# Reworking a nanobody against a VapC family toxin

The target is a bacterial VapC family toxin from a type II toxin-antitoxin system.

Target sequence: MPEIFVDTVAWIALVNTRDSLHEKAKEVFANLRRRNYQFVTTEFVFLEFANALSAPDFRAKAAIFIEGLRKSAEIEIIPASSELFRLGFELYKNRSDKEWSIVDCISFIVMEEMKISEAFTEDHHFEQAGFIKLL

Starting nanobody, numbered sequentially rather than by an antibody scheme: QVQLVETGGGLVQPGGSLRLSCTASGFYLRFYDVTWYRQAPGKQRELVAVISMNGNKTNYTDSVRGRFTISRDNTKNMVYLQMNSLKPEDTAVYYCNVENGDSWGQGTQVTVSS

A model of the two together, with the target as the first chain:
């Protein structure tokens, strides 16, 4: 079963019909679903997603979207944990030459531990970390 | 905690070969450029070889170019230094570290002597 990591920008693109990447994100997501991909994300990504969609006009849509993902068998959501934060923070601290956010660093740790090489994102930081980006 | 471990040193005659290994516990080397250093008695620690995190760029100090090869296996969390055509001036304690690393391992002693 092939696996792909899903980053915040992809979730935003999927839920927000006004996002410039919306149509492309829908096409990529549909293609990956047809190919029986397992989608992996984290509660840290969901925190970032929900924060970005905090305005009252978007809040209900974001909540419904997250609840739908939590019920989906094809979506695996890695729980937040102190250990993931610690590992991500060490990477964040030690790669002071990069602009990788702490959420990026946590995502990279999850991808390494699960042996996932592909990321559903347009964020070039994933390529810098040695992953293949698909958006 | 970041911990670097160097192994593979030993006593070898001039012209011999050794392969050093570098691994880490508590973090993944794949996210770092890795450098081998060496320190001879009474001398400053000097850079020997560097390998980029994806392995596509390597560089060497002039005195080892063509004799030493740095490589990595990110699936094993390992970086290697293959040392061929060893000379007495290669005698030193060898260390690995990551870019901006502030923690050093104990190193591995390489002694080249007849």
């Amino acid at each position: 079963m092939p696996e792909i990591f899903v980053d915040t920008v992809a979730w935003i693109a999927l839920v927000n019909t006004r996002d410039s990447l919306h149509e492309k994100a829908k096409e990529v997501f549909a293609n990956l679903r047809r190919r029986n991909y397992q989608f992996v994300t984290t509660e840290f990504v969901f925190l970032e997603f929900a924060n970005a969609l905090s305005a009252p006009d978007f809040r209900a849509k974001a909540a419904i979207f997250i609840e739908g993902l939590r019920k989906s068998a094809e979506i695996e959501i890695i729980p937040a944990s102190s250990e993931l934060f610690r590992l991500g923070f060490e990477l964040y601290k030690n790669r002071s030459d990069k602009e990788w956010s702490i959420v990026d660093c946590i995502s990279f740790i999850v991808m390494e531990e699960m042996k996932i090489s592909e990321a559903f994102t347009e964020d070039h930081h994933f390529e810098q970390a040695g992953f293949i980006k698909l958006l | 905690q970041v911990q670097l471990v160097e192994t593979g040193g030993g006593l070898v005659q001039p012209g011999g070969s050794l392969r050093l290994s570098c691994t880490a516990s508590g973090f993944y080397l794949r996210f770092y450029d890795v450098t081998w250093y060496r320190q001879a008695p009474g001398k400053q620690r000097e850079l020997v070889a560097v390998i980029s995190m994806n392995g596509n760029k390597t560089n060497y100090t002039d005195s080892v170019r063509g004799r030493f090869t740095i490589s990595r296996d990110n699936t094993k969390n390992m970086v290697y230094l293959q040392m061929n055509s060893l000379k007495p001036e290669d005698t030193a304690v060898y260390y690995c570290n990551v870019e901006n690393g502030d923690s050093w391992g104990q190193g591995t002693q390489v002694t080249v002597s007849s």

All structures and outcomes here are computational predictions, not measurements.

## Trial 1

The variant with Gly26Leu, Arg30Ile, Tyr32Asp and Glu99Arg is predicted to bind far worse than the starting design, our first incumbent. No reliable complex emerges. In the incumbent's CDR1 loop, Arg30 forms a salt bridge with target Glu112, while Tyr32 rests against target Leu91, Asn94 and Arg95. Isoleucine cannot pair with a charge and aspartate offers little packing surface, but either loss is only a candidate explanation.

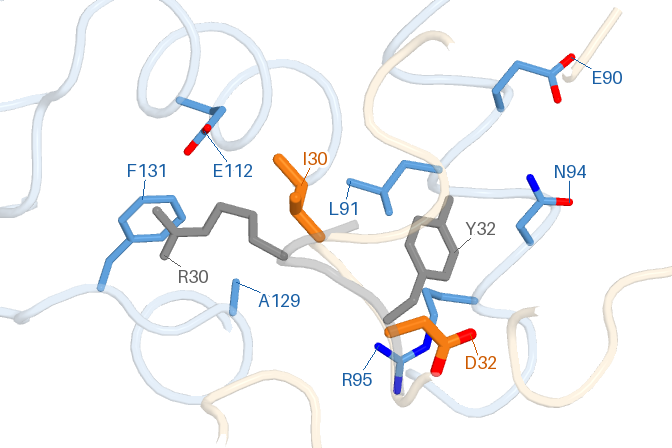
Tyr32Asp and Arg30Ile laid onto the incumbent's pose near target Leu91, Asn94 and Glu112, with old side chains gray, new ones orange and target residues blue. Here and below, any dashes link polar atoms that lie close in one sampled model; the text follows the consensus of the predictions, so the two can differ.

## Trial 2

After Tyr28Lys, Arg30Phe, Phe31Leu and Glu99Trp, the modelled interface is plausibly far less stable. The variant has no dependable pose. In the incumbent, Tyr28 hydrogen-bonds to target Glu113 and lies against target Ile109 and Glu112. Binder Phe31 nestles among target Leu91, Phe108, Glu112, Ala129 and Phe131, a largely hydrophobic pocket. Both rings and the Arg30 charge go at once, so blame cannot be divided.

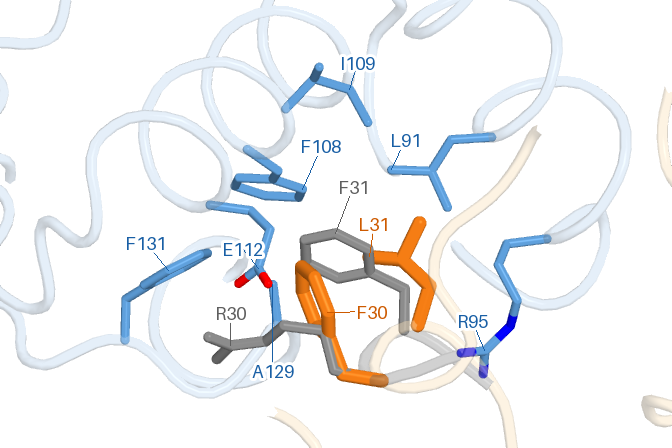
Phe31Leu and Arg30Phe laid onto the incumbent's pose near target Leu91, Phe108, Glu112 and Phe131.

## Trial 3

In simulations, the Ser52Asn variant binds about as favorably as the incumbent, which stays. Neither side chain at this CDR2 position keeps steady contact with the target. A backbone hydrogen bond appears between binder Gly26 and target Arg86, without evident benefit.

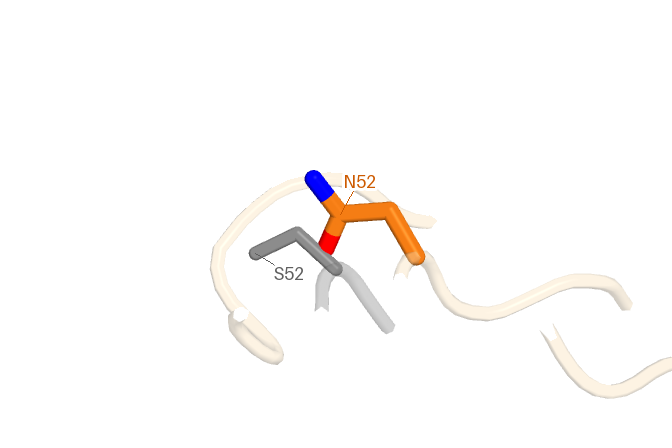
Ser52Asn, with no target residue near enough to draw.

## Trial 4

With Phe31Tyr, the binder's predicted hold loosens sharply. A single added hydroxyl leaves no credible pose. Phenylalanine had occupied the pocket while its backbone hydrogen-bonded to target Arg95. The likely reading is that the pocket has neither room nor a polar partner for the extra oxygen.

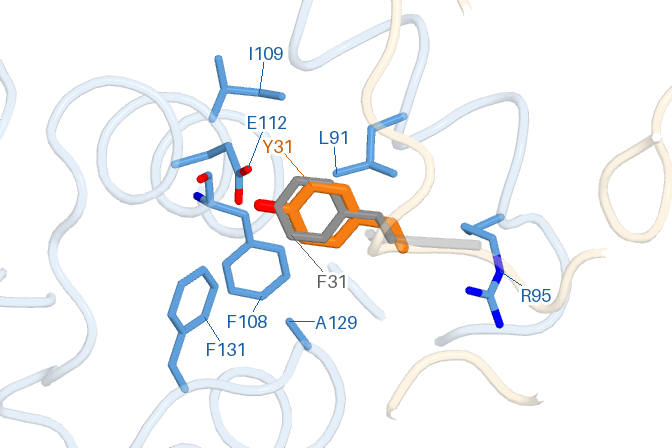
Phe31Tyr among target Leu91, Phe108, Ala129 and Phe131.

## Trial 5

Given Tyr28Lys, Arg30Gln, Phe31Arg and Glu99Pro, affinity is expected to fall steeply. The complex cannot be modelled with confidence. Lysine at binder position 28 might complement the target's nearby glutamates, but it gives up a ring's broad face. Glutamine cannot reproduce the binder's Arg30 salt bridge, and arginine at 31 would bring charge into hydrophobic surroundings. Any of these could contribute.

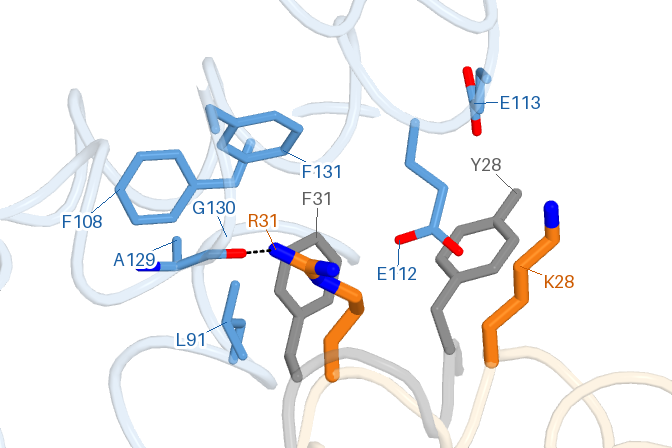
Phe31Arg and Tyr28Lys near target Leu91, Phe108, Glu112 and Glu113.

## Trial 6

Modelled with the target, the variant carrying Gly26Phe, Phe31Asn, Tyr32His and Glu99Tyr seems a much weaker binder. It finds no convincing placement. Its new rings at 26 and 99 sit where the incumbent only grazes target Leu87 and Asn94, respectively. They apparently cannot compensate for smaller, more polar residues at the well-packed positions 31 and 32.

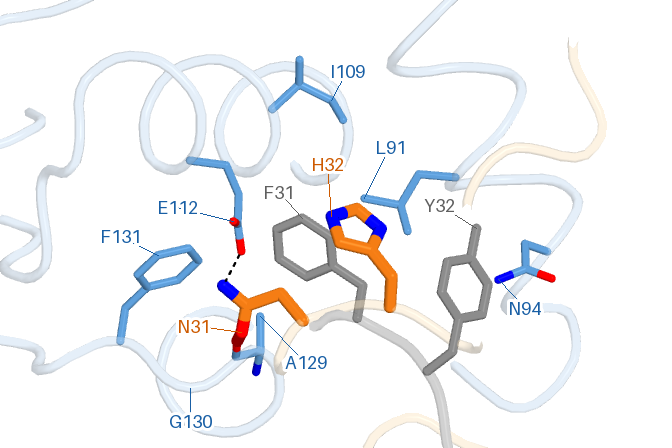
Phe31Asn and Tyr32His near target Leu91, Asn94 and Phe131.

## Trial 7

The variant with Gly26Arg, Tyr32Glu, Glu99Lys and Asn100Gly is predicted to bind better, and it becomes the incumbent. Binder Arg26 forms a salt bridge with target Glu83 and a backbone hydrogen bond with target Arg86, although that neighbor shares its positive charge. Binder Glu32 trades tyrosine's wider packing for a hydrogen bond and close contact with target Asn94.

In CDR3, Lys99 brushes target Asn94 and Asp97, an acidic neighbor that may prefer lysine to glutamate, and Gly100 makes only glancing contact. Elsewhere, binder Val2 and Phe27 settle against target Glu90, and binder Phe31 reaches target Ile109. The gain belongs to the four replacements together.

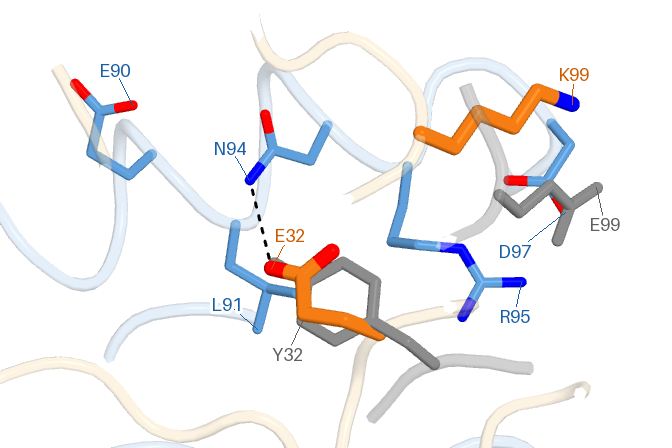
Tyr32Glu and Glu99Lys near target Asn94, Arg95 and Asp97.

## Trial 8

After Val34Met and Ser52Asn, the computed interface is plausibly more stable, and both replacements are carried forward. Neither position steadily touches the target before or after, and binder Val2 loses its contact with target Glu90, so the contacts do not explain the gain. Ser52Asn alone was neutral earlier, which hints at Val34Met, but that was on a different background.

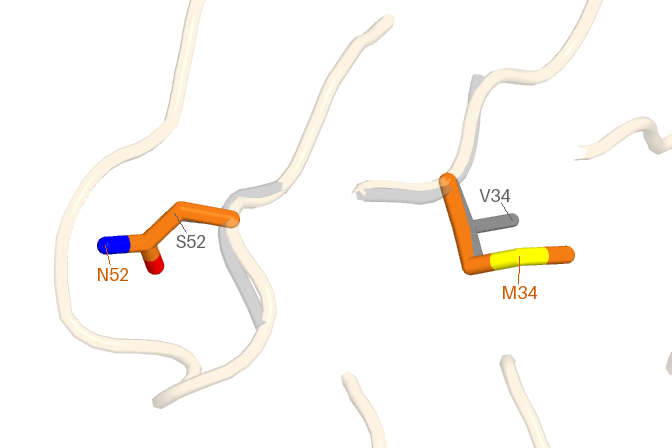
Val34Met and Ser52Asn, with no target residue within drawing range.

## Trial 9

The simulated Asn56Asp variant binds about as favorably as the incumbent and is not kept. This CDR2 position has no lasting target contact with either residue, so the added charge presumably has little to attract or repel.

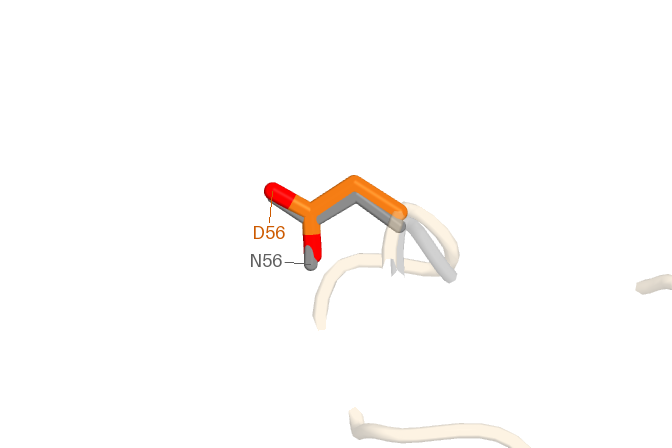
Asn56Asp, with no target residue close enough to show.

## Trial 10

With Phe31Glu, the modelled grip becomes far looser. No trustworthy pose remains. The replacement removes the ring from the pocket and would put a carboxylate among hydrophobic side chains, close to target Glu112. Lost packing, the cost of shedding water and charge repulsion could all count against it.

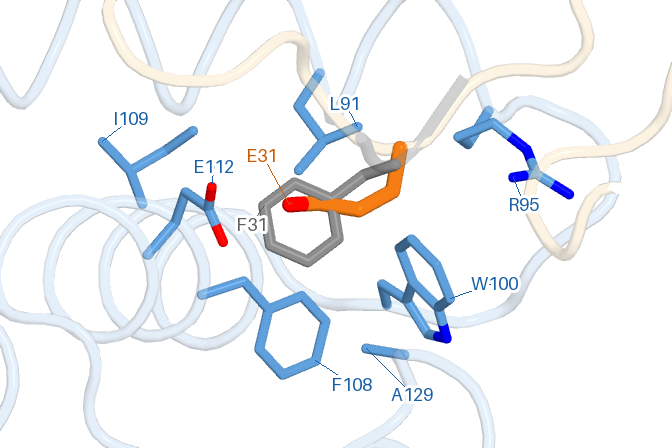
Phe31Glu laid onto the incumbent's pose near target Leu91, Phe108, Ile109 and Glu112.

## Trial 11

With Glu32Asn, affinity is expected to drop greatly. Binder Glu32 hydrogen-bonded to target Asn94 and pressed against it, whereas asparagine only skims target Leu91, Asn94 and Arg95. Next door, binder Asp33 loses its salt bridge with target Arg95, and relief from its like-charged neighbor, target Asp97, does not compensate. Asparagine can form hydrogen bonds, so the trouble may be reach: both glutamate and the original tyrosine are longer.

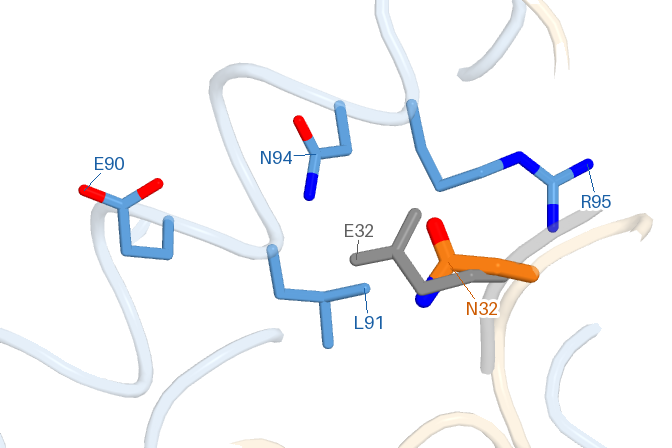
Glu32Asn beside target Leu91, Asn94 and Arg95.

## Trial 12

In the modelled complex, the variant with Arg30Thr and Phe31His appears to be a far weaker binder. Its placement is unresolved. The incumbent's Arg30 lies along target Glu112 and hydrogen-bonds to the backbone of target Ala129, a span threonine is unlikely to cover. Histidine keeps a ring at binder position 31, but a smaller, polar one. The two effects cannot be separated.

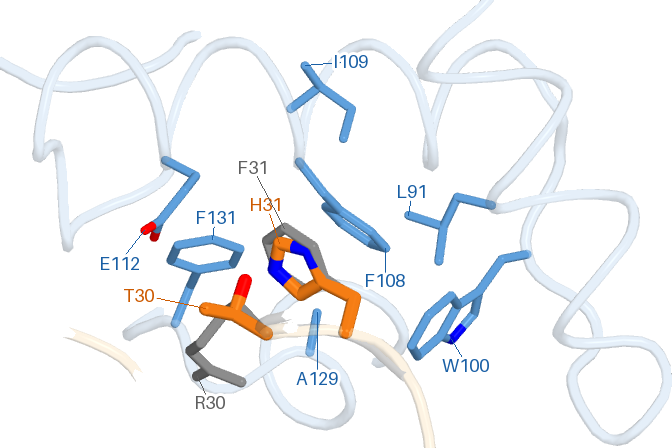
Phe31His and Arg30Thr laid onto the incumbent's pose near target Phe108, Glu112 and Ala129.

## Trial 13

The variant combining Phe27Gln, Met53Glu, Val98His and Lys99Leu is predicted to bind much worse. Yet it makes new contacts: binder Glu53 forms a salt bridge with target Arg95, and binder His98 hydrogen-bonds to target Asn94, which valine only grazed. Binder Leu99, like the lysine before it, scarcely meets the target.

Against those gains, the binder loses the packing of Phe27 on target Glu90 and of Met53 on target Ala129. Its Tyr28 hydrogen bond to target Glu113 and its Asp33 salt bridge with target Arg95 also disappear. Glu53 may simply take Asp33's partner, a reminder to weigh each new contact against what it displaces.

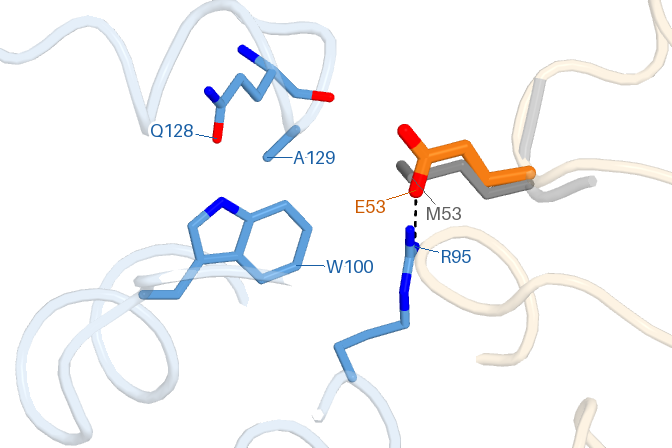
Met53Glu near target Arg95, Trp100, Gln128 and Ala129.

## Trial 14

After Phe31Ala, the interface is expected to be much less stable. No pose is well supported. Alanine adds neither charge nor bulk and can still offer the backbone hydrogen bond to target Arg95. This suggests that the binder depends on the ring itself filling the pocket.

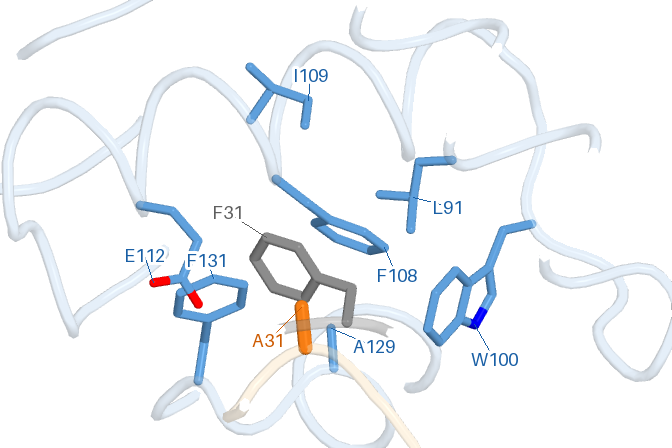
Phe31Ala near target Leu91, Phe108, Ile109 and Phe131.

## Trial 15

In simulations, Phe31Tyr on the present incumbent binds far less favorably. As in trial 4, the complex is left without a reliable pose. The replacements adopted since then evidently do not help the pocket accept a hydroxyl.

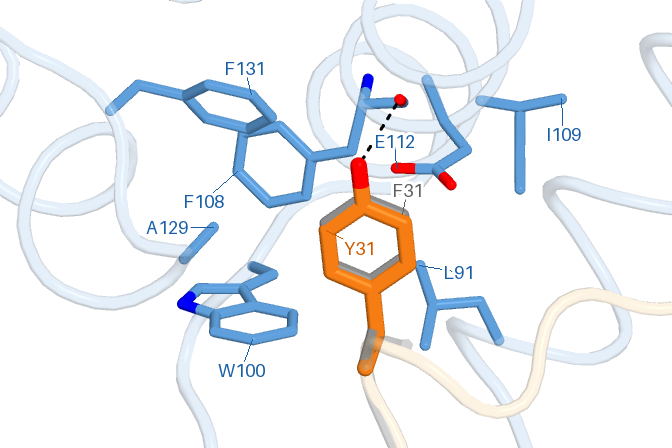
Phe31Tyr near target Leu91, Trp100, Phe108 and Phe131.

## Trial 16

With Phe31Tyr and Glu32Asp together, the predicted hold slackens severely. Again there is no believable binding arrangement. Aspartate keeps the charge of binder Glu32 but is one carbon shorter, which could compromise the hydrogen bond to target Asn94. Since Phe31Tyr alone is already so damaging, we learn only that aspartate does not rescue it.

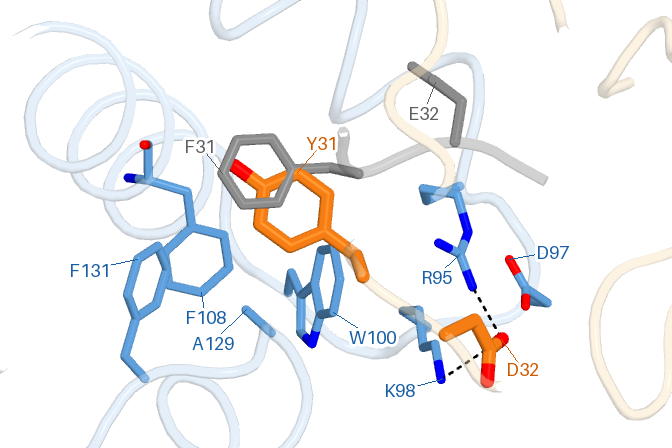
Phe31Tyr and Glu32Asp near target Arg95, Asp97, Trp100 and Phe108.

## Trial 17

With Leu29Ile, affinity is expected to increase, and this variant becomes the incumbent. Neither residue has steady contact with the target. Binder Val2 regains its packing against target Glu90 while binder Phe27 loses its own, an exchange that does not clearly explain the gain. Isoleucine branches closer to the backbone and might subtly reshape CDR1.

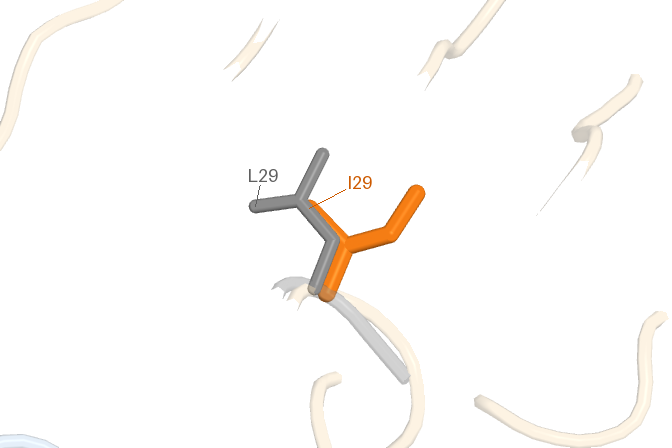
Leu29Ile, with no target residue near enough to appear.

## The final design

The best design comes from trial 17 and carries Gly26Arg, Leu29Ile, Tyr32Glu, Val34Met, Ser52Asn, Glu99Lys and Asn100Gly. It is predicted to bind far better than the start, with moderate confidence in the interface.

Final sequence: QVQLVETGGGLVQPGGSLRLSCTASRFYIRFEDMTWYRQAPGKQRELVAVINMNGNKTNYTDSVRGRFTISRDNTKNMVYLQMNSLKPEDTAVYYCNVKGGDSWGQGTQVTVSS

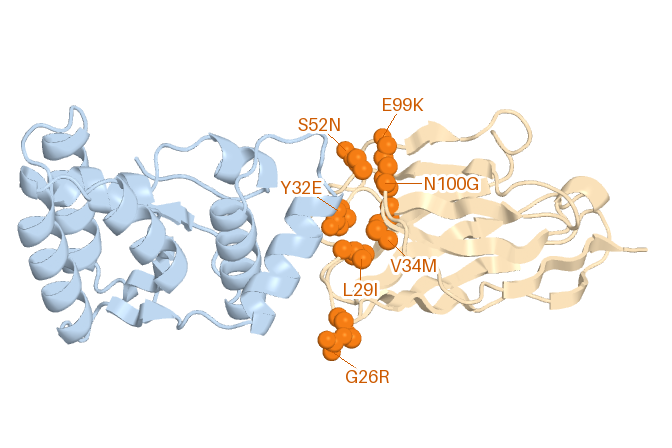
The whole final complex, with the target pale blue, the binder pale orange and side chains that differ from the start as orange spheres.

## What this target wants

The predictions favor an interface carried by CDR1 and anchored by binder Phe31, in the pocket lined by target Leu91, Phe108, Ile109, Glu112, Ala129 and Phe131. Tyrosine, glutamate and alanine each fare far worse there as single replacements.

Beside that anchor, the predictions favor an aromatic hydrogen-bond donor, binder Tyr28, facing target Ile109 and Glu113, and a long cation, binder Arg30, pairing with target Glu112. These preferences are less certain, because neither position was changed alone. Binder position 32 appears to need enough length to engage target Asn94, as glutamate does, while binder Asp33 pairs with target Arg95.

Around the edge, binder Val2, Met53 and Val98 pack against target Glu90, Ala129 and Asn94, respectively. Binder Arg26 retains its backbone hydrogen bond to target Arg86, though its salt bridge with target Glu83 is absent from the final model.

The predictions argue against polarity or lost bulk at binder position 31, shortening at 32, and new polar contacts that cost established ones. They leave room for conservative replacements just off the interface, as Leu29Ile shows.